# Fitting a minibinder to a mitochondrial translocase subunit

A helical surface that mixes aliphatic side chains with glutamines and scattered charges poses a chemical problem: a binder must cover the nonpolar patches without stranding polar groups away from water. Here that surface belonged to a mitochondrial import inner membrane translocase subunit from Ascidiacea. All structures and effects on binding were computed, not measured.

Target sequence: MDGYSSFGSGSGSPTVNSETIGETIKVLHLQAALQQQEMLVQTINDKCFKMCINNPGSSLDGSQQKCLSKCVDRYIDAWNCVSRTVTNKIRQQAQMM

Starting binder, 83 residues: NKIVKVLKKILKELIKIFEEIAKKNKSDDNEKQKKILEKQLNLLELALELIEKHKFSDEEKDALSKDIIEVIPEIAGQIILMQ

Computed backbone of the complex, before any changes:
Amino acid sequence: MDGYSSFGSGSGSPTVNSETIGETIKVLHLQAALQQQEMLVQTINDKCFKMCINNPGSSLDGSQQKCLSKCVDRYIDAWNCVSRTVTNKIRQQAQMM
Amino acid sequence: NKIVKVLKKILKELIKIFEEIAKKNKSDDNEKQKKILEKQLNLLELALELIEKHKFSDEEKDALSKDIIEVIPEIAGQIILMQ
Repeated sequence: MDGYSSFGSGSGSPTVNSETIGETIKVLHLQAALQQQEMLVQTINDKCFKMCINNPGSSLDGSQQKCLSKCVDRYIDAWNCVSRTVTNKIRQQAQMM
Repeated sequence: NKIVKVLKKILKELIKIFEEIAKKNKSDDNEKQKKILEKQLNLLELALELIEKHKFSDEEKDALSKDIIEVIPEIAGQIILMQ
């Protein structure tokens, strides 16, 4: 990753200015978004598998498939609601000041 | 700039929550995720220190703060998912 060259000494022309800090923050934003999504998928898989599958090793029957599909959908809906609430709260506090 | 001080306060609270969760969850499976999040928190903290201490215009500070405001919810989201 790249933020190291924008802030540090040791590369040929490291600079600290509004543009380089801004670019570093935007790269960090992308990395944080991708990491959050990876963690969300992992969490959904872990939670829904434990809820719907009691006897691993047999094939998935129709009831188990419906359970998994509903669990995934409900978790995604709940996460979107939580994410929206947290985002709004942070923006409100940062702008209220 | 007042926005920068508010963001530093929010970030300090997130770092406290992260450290408590990381201490409680000592699983090796989460170690990579913890290190990535720790680096993200450290980099945000450094960015806020640079924005506060450097001779930027108020317009520049506001633009940079806006960019940080967009990152903080995703940091908070990762902390929530670590629980």

The binder's third helix ran along the target from Ser18 to Thr43 and also met its Trp79 to Ala94 stretch. The second helix lay beside target Ile21 to Gln42, and the first reached target Met97. Below, residues are the binder's unless assigned to the target.

## Arginine in place of Val6, methionine in place of Gln78

Val6, in the first helix, touched target Met97. Gln78, in the third, lay against target Gln35, Gln36 and Met39 and hydrogen-bonded to the Ala32 backbone. In the modelled complex, the pair was an affinity-enhancing change, and both replacements were carried forward.

Arg6 met target Ala94 and Met96, while Leu7 and Ile10 joined the interface. Met78 kept the same neighbours without the hydrogen bond. Broader first-helix contact may have helped, but neither replacement was isolated.

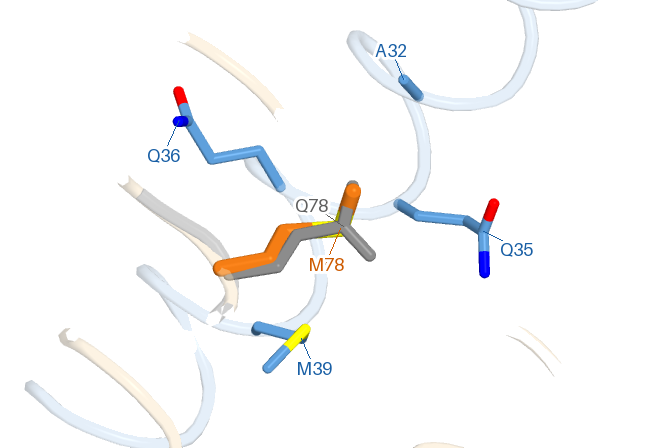
Methionine (orange) in place of Gln78 (gray), with target Ala32, Gln35, Gln36 and Met39 (blue). In every panel, a dashed line is a polar contact in that particular model; the discussion ignores those that don't recur across predictions.

## Valine in place of Ile68, glutamine in place of Met78

In the third helix, Ile68 rested on target Ile25, and Met78 on the patch from target Ala32 to Met39. In silico, these replacements lowered affinity sharply, and both were discarded.

No reliable pose emerged. Valine, one carbon smaller, may have reached target Ile25 poorly, although restoring glutamine could also have contributed.

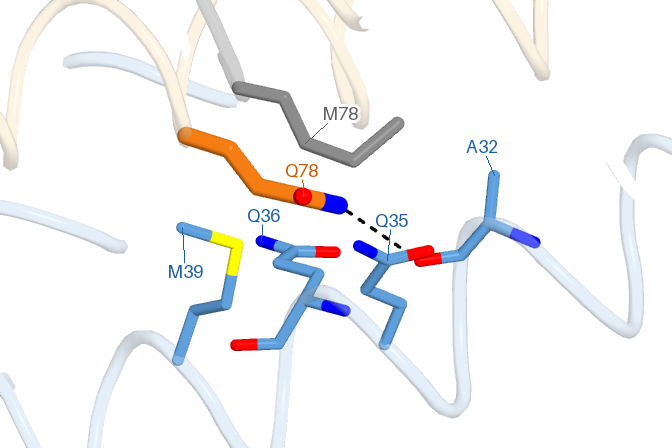
Glutamine in place of Met78, with target Ala32, Gln35, Gln36 and Met39.

## Arginine in place of Asp29, isoleucine in place of Glu74

Asp29, in the second helix, had no lasting partner. Glu74, in the third, lay on target Ala32 and Ala33, with a backbone hydrogen bond to Gln36. Against the running best, this design was predicted to bind tighter, and both replacements were kept.

Arg29 touched target Gln42 and formed a salt bridge with Asp46. Ile74 retained the old contacts and added packing against target Gln36. Hydrocarbon plausibly suited two alanines better than a carboxylate did, but either replacement could have supplied the gain.

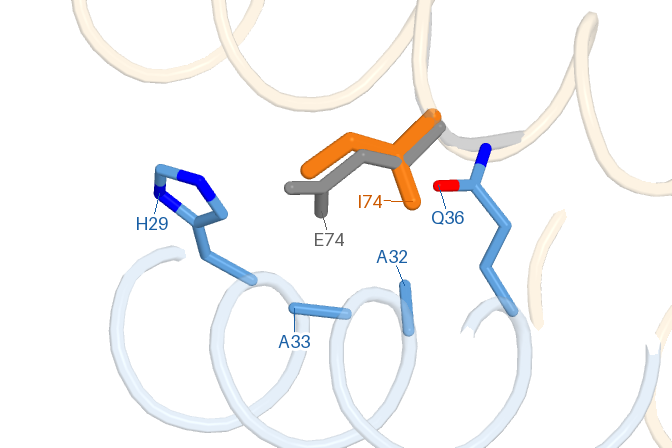
Isoleucine in place of Glu74, with target His29, Ala32, Ala33 and Gln36.

## Threonine in place of Arg6, glutamate in place of Ile69

Arg6 touched target Ala94 and Met96, hydrogen-bonding to the alanine's backbone. Ile69, in the third helix, lay against target Arg91 and Ala94. Once altered, the binder was expected to grip far more loosely, so the running best stood.

Thr6 met target Gln93, Glu69 met target Ile90, and Glu70 lost its salt bridge to target Arg91. Weakened packing around target Ala94 and a charge beside isoleucine were both plausible costs.

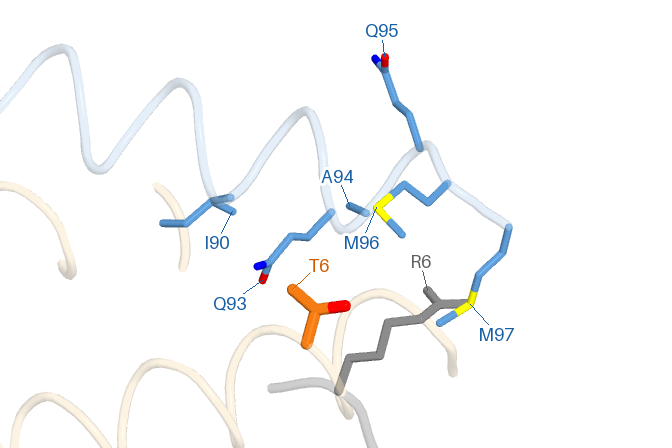
Threonine in place of Arg6, with target Gln93, Ala94 and Met96.

## Serine in place of Phe56, asparagine in place of Leu64

Phe56, in a loop, and Leu64, in the third helix, both covered target Ser18 and Ile21; the ring also reached target Asn17. With these replacements, predicted binding weakened greatly, and neither was kept.

The binder could not be placed with confidence. Two smaller, polar side chains probably dismantled the nonpolar cluster around target Ile21.

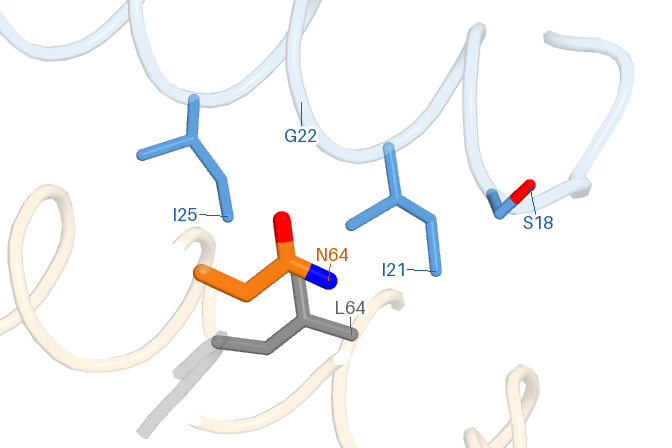
Asparagine in place of Leu64, with target Ser18, Ile21, Gly22 and Ile25.

## Tyrosine in place of Phe56, aspartate in place of Glu70

Phe56 touched target Asn17, Ser18 and Ile21, while Glu70, in the third helix, paired with target Arg91. The replacements left computed affinity about as it was and were not adopted.

Tyr56 hydrogen-bonded to the backbone of target Ser18 as nearby packing rearranged, and Asp70 kept the salt bridge. Preserving the ring and the charge apparently sufficed.

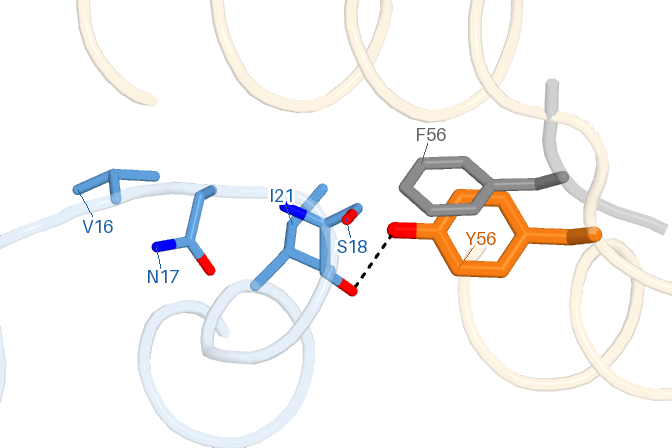
Tyrosine in place of Phe56, with target Val16, Asn17, Ser18 and Ile21.

## Histidine in place of Leu50, glutamine in place of Met78

Leu50, in the second helix, touched target Val16; Met78 lay among target Ala32, Gln35, Gln36 and Met39. In the modelled complex, this was a roughly affinity-neutral change, and the running best remained.

His50 reached target Val16 and Ile21, and Gln78 regained its hydrogen bond to target Ala32. Tolerance of glutamine here pointed to Val68 as the cause of the earlier loss, although the surrounding sequences differed.

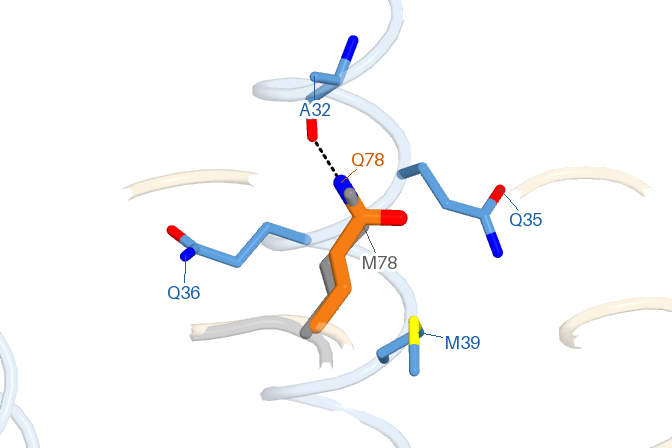
Glutamine in place of Met78, with target Ala32, Gln35, Gln36 and Met39.

## Valine in place of Ile3, tryptophan in place of Asp67

Ile3, in the first helix, only grazed target Ala94, while Asp67, in the third, rested on target Ile25. In silico, the pair lowered affinity greatly and was dropped.

No dependable pose was available to explain this. The bulky indole may have crowded the target helix, a likelier cause than trimming a marginal contact.

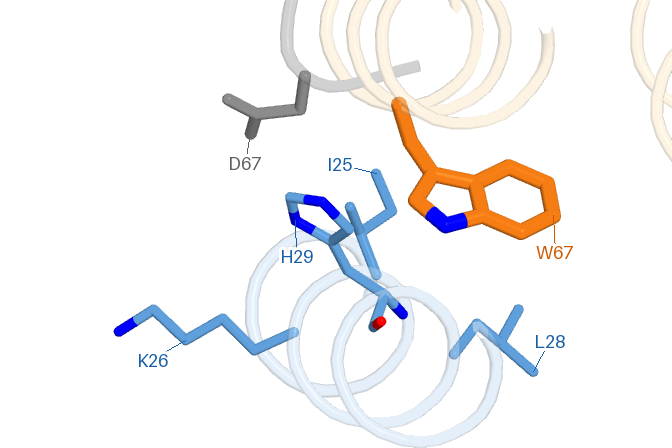
Tryptophan in place of Asp67, with target Ile25, Lys26, Leu28 and His29.

## Aspartate in place of Glu60, valine in place of Asp67

Along the third helix, Glu60 touched target Ser18 and Asp67 touched target Ile25. This design and the running best were predicted to bind about equally, so nothing was carried forward.

Asp60 kept its contact, and Val67 met target Ile25 and Lys26. Position 67 thus seemed not to need a charge, and accepted a compact nonpolar group.

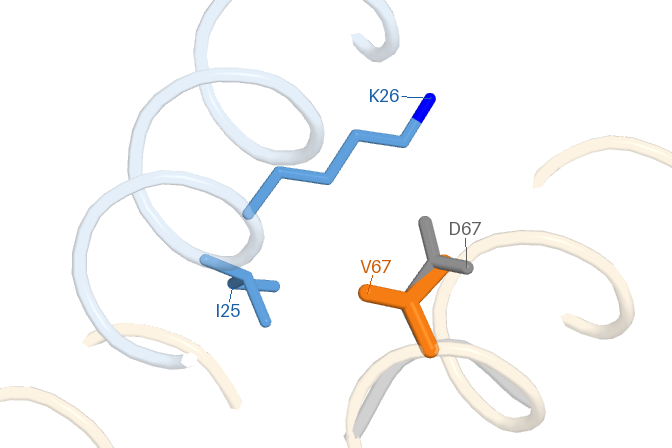
Valine in place of Asp67, with target Ile25 and Lys26.

## Lysine in place of Arg29, asparagine in place of Glu70

Arg29 touched target Gln42 and paired with Asp46; Glu70 paired with target Arg91. With both replaced, the binder was expected to grip about as tightly as the running best, which stayed.

Lys29 merely brushed target Asp46, and Asn70 hydrogen-bonded to target Arg91. Neither salt bridge appeared essential, perhaps because water competes well for exposed charges.

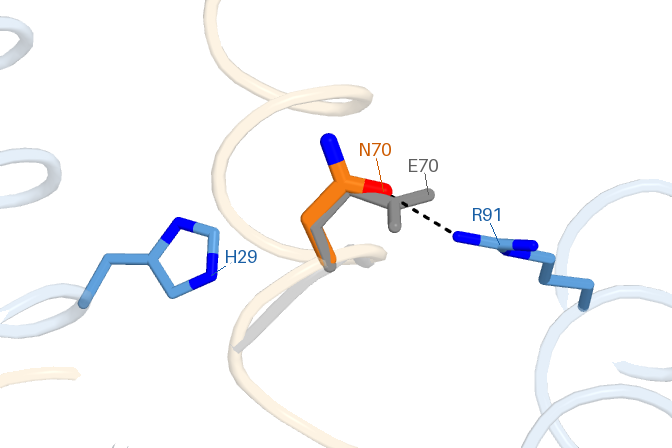
Asparagine in place of Glu70, with target His29 and Arg91.

## Isoleucine in place of Arg29, tyrosine in place of Ile69

Arg29 met target Gln42 and Asp46, and Ile69 met target Arg91 and Ala94. When the replacements were applied, predicted binding persisted nearly unchanged, and neither was retained.

Ile29 found no stable partner, whereas Tyr69 spread across target Ile90, Arg91, Ala94 and Met96. Unlike glutamate, the ring probably preserved the nonpolar cover that isoleucine had supplied.

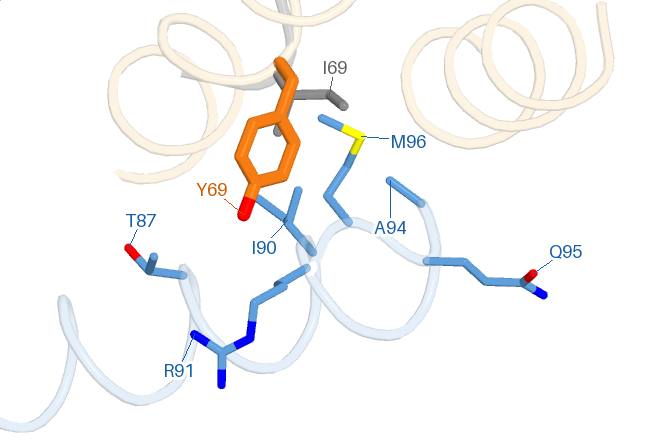
Tyrosine in place of Ile69, with target Ile90, Arg91, Ala94 and Met96.

## Phenylalanine in place of Asp67, leucine in place of Pro73

Asp67 lay on target Ile25, and Pro73, further along the third helix, on target Thr87 and Ile90. The pair severely weakened computed affinity and was set aside.

The complex had no trustworthy arrangement. Both side chains grew, and crowding at position 67 would agree with the tryptophan design, but losing proline's compact fit could also have mattered.

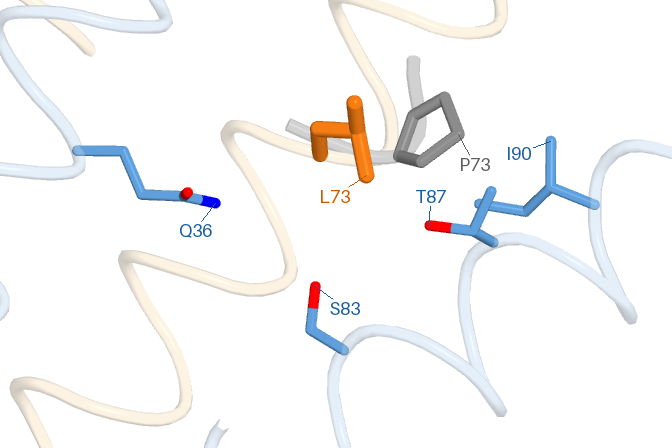
Leucine in place of Pro73, laid onto the earlier design's pose, with target Gln36, Ser83, Thr87 and Ile90.

## Methionine in place of Ile3, glycine in place of Arg29

Ile3 skimmed target Ala94, while Arg29 engaged target Gln42 and Asp46. In the modelled complex, the change was essentially affinity-neutral and was not kept.

Met3 remained marginal, and Gly29 made no persistent contact. Since the arginine seemed dispensable, Ile74 became the likelier source of their earlier joint gain.

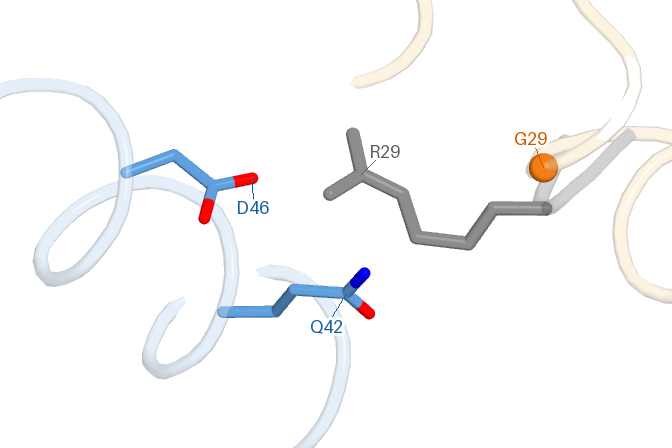
Glycine in place of Arg29, with target Gln42 and Asp46.

## Methionine in place of Arg29, valine in place of Lys32

Arg29 reached target Gln42 and Asp46, while Lys32, a turn along the second helix, had no regular partner. In silico, the replacements scarcely altered affinity, and the running best stood.

Neither new side chain held on to the target, again suggesting that this end of the helix contributed little.

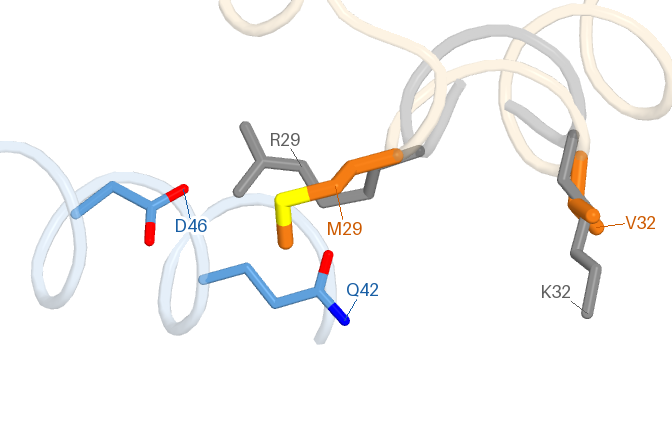
Methionine in place of Arg29 and valine in place of Lys32, with target Gln42 and Asp46.

## Tryptophan in place of Ile3, tyrosine in place of Arg6

Ile3 lightly touched target Ala94; Arg6 hydrogen-bonded to that residue's backbone and lay against it and target Met96. Compared with the running best, this design was predicted to bind far more weakly and was discarded.

Both rings reached target Ala94, and Tyr6 also met target Gln93 and Met97, but Leu7 and Ile10 lost their contacts. The rings may have propped the first helix away from the target.

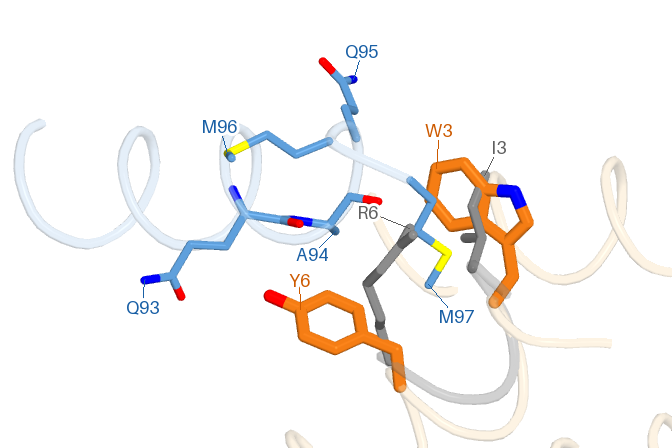
Tyrosine in place of Arg6 and tryptophan in place of Ile3, with target Gln93 through Met97.

## Proline in place of Glu60 and of Ile69

Glu60 touched target Ser18, and Ile69 touched target Arg91 and Ala94. With two prolines, the binder was expected to grip much more loosely, and neither was carried forward.

No convincing pose was found. Proline lacks the amide hydrogen needed for helical hydrogen bonding, so it probably distorted the third helix, particularly at the interior position 69.

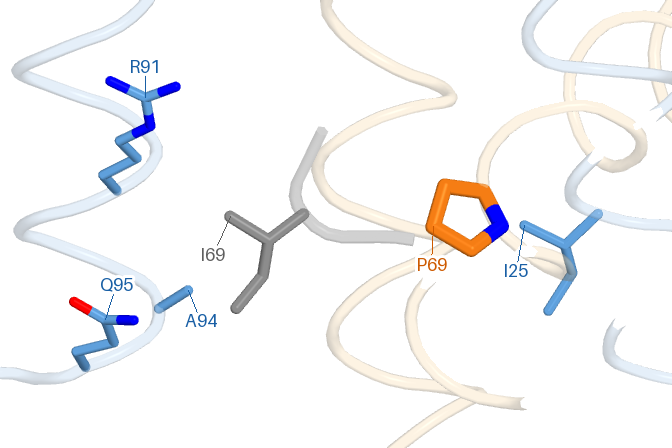
Proline in place of Ile69, laid onto the earlier design's pose, with target Ile25, Arg91, Ala94 and Gln95.

## Tryptophan in place of Leu50, valine in place of Ala76

Leu50 rested on target Val16, while Ala76, in the third helix, just reached target Val86 and Ile90. With these replacements, predicted binding held about level, and the running best remained.

Trp50 covered target Val16 and Ile21, and Val76 settled against target Val86, but His54 lost target Val16. Position 50 apparently had room for varied shapes without rewarding extra contact.

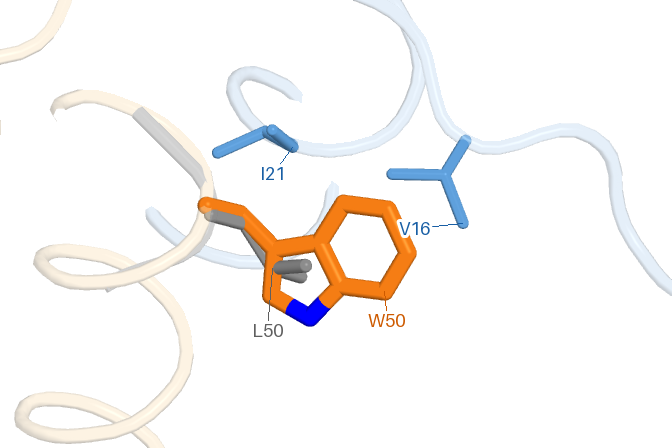
Tryptophan in place of Leu50, with target Val16 and Ile21.

## Phenylalanine in place of Leu44, alanine in place of Gly77

Leu44, in the second helix, lay on target Leu28; Gly77, in the third, grazed target Gln36 and Trp79. The pair greatly weakened computed affinity and was not adopted.

Phe44 still touched target Leu28, and Ala77 met target Trp79. However, Gln40, Leu43 and Asp67 lost target Leu28, Thr24 and Ile25, respectively. Added bulk at either position may have wedged the helices apart.

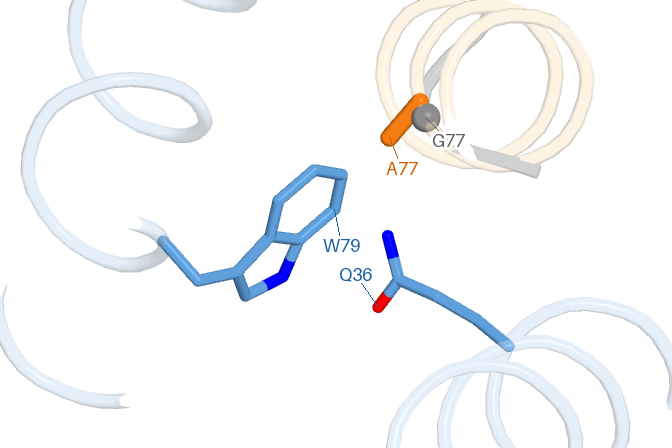
Alanine in place of Gly77, with target Gln36 and Trp79.

## The resulting binder

The best design overall carried arginine in place of Val6 and of Asp29, isoleucine in place of Glu74 and methionine in place of Gln78. It was predicted to bind far better than the start, with a confidently modelled interface.

Final sequence: NKIVKRLKKILKELIKIFEEIAKKNKSDRNEKQKKILEKQLNLLELALELIEKHKFSDEEKDALSKDIIEVIPIIAGMIILMQ

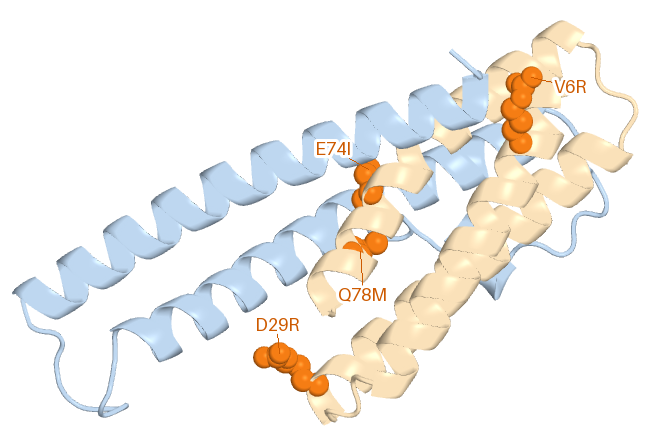
The whole final complex, with the target pale blue, the binder pale orange and side chains that differ from the start as orange spheres.

## What this target wants from a binder

The predictions favored a largely nonpolar strip along an intact third helix and its preceding loop: an aromatic ring at 56 and leucine at 64 around target Ile21, isoleucine at 68 on target Ile25, and isoleucine at 74 over target Ala32 and Ala33. Methionine or glutamine served at 78, and Leu81, never varied, continued the strip to target Leu40 and Trp79. Around target Ala94, they favored isoleucine or tyrosine at 69 and arginine at 6, with Leu7 and Ile10 seated alongside. The salt bridges at 29 and 70 appeared optional, and position 50 was permissive.

Because replacements came in pairs, individual preferences remained inferences. The predictions disfavored designs with small polar groups at 56 and 64, valine at 68, glutamate at 69, threonine or tyrosine at 6, or new prolines in the third helix. They also disfavored added bulk where the helices seemed already to fit: aromatic rings at 44 or 67, and larger residues in place of Pro73 or Gly77.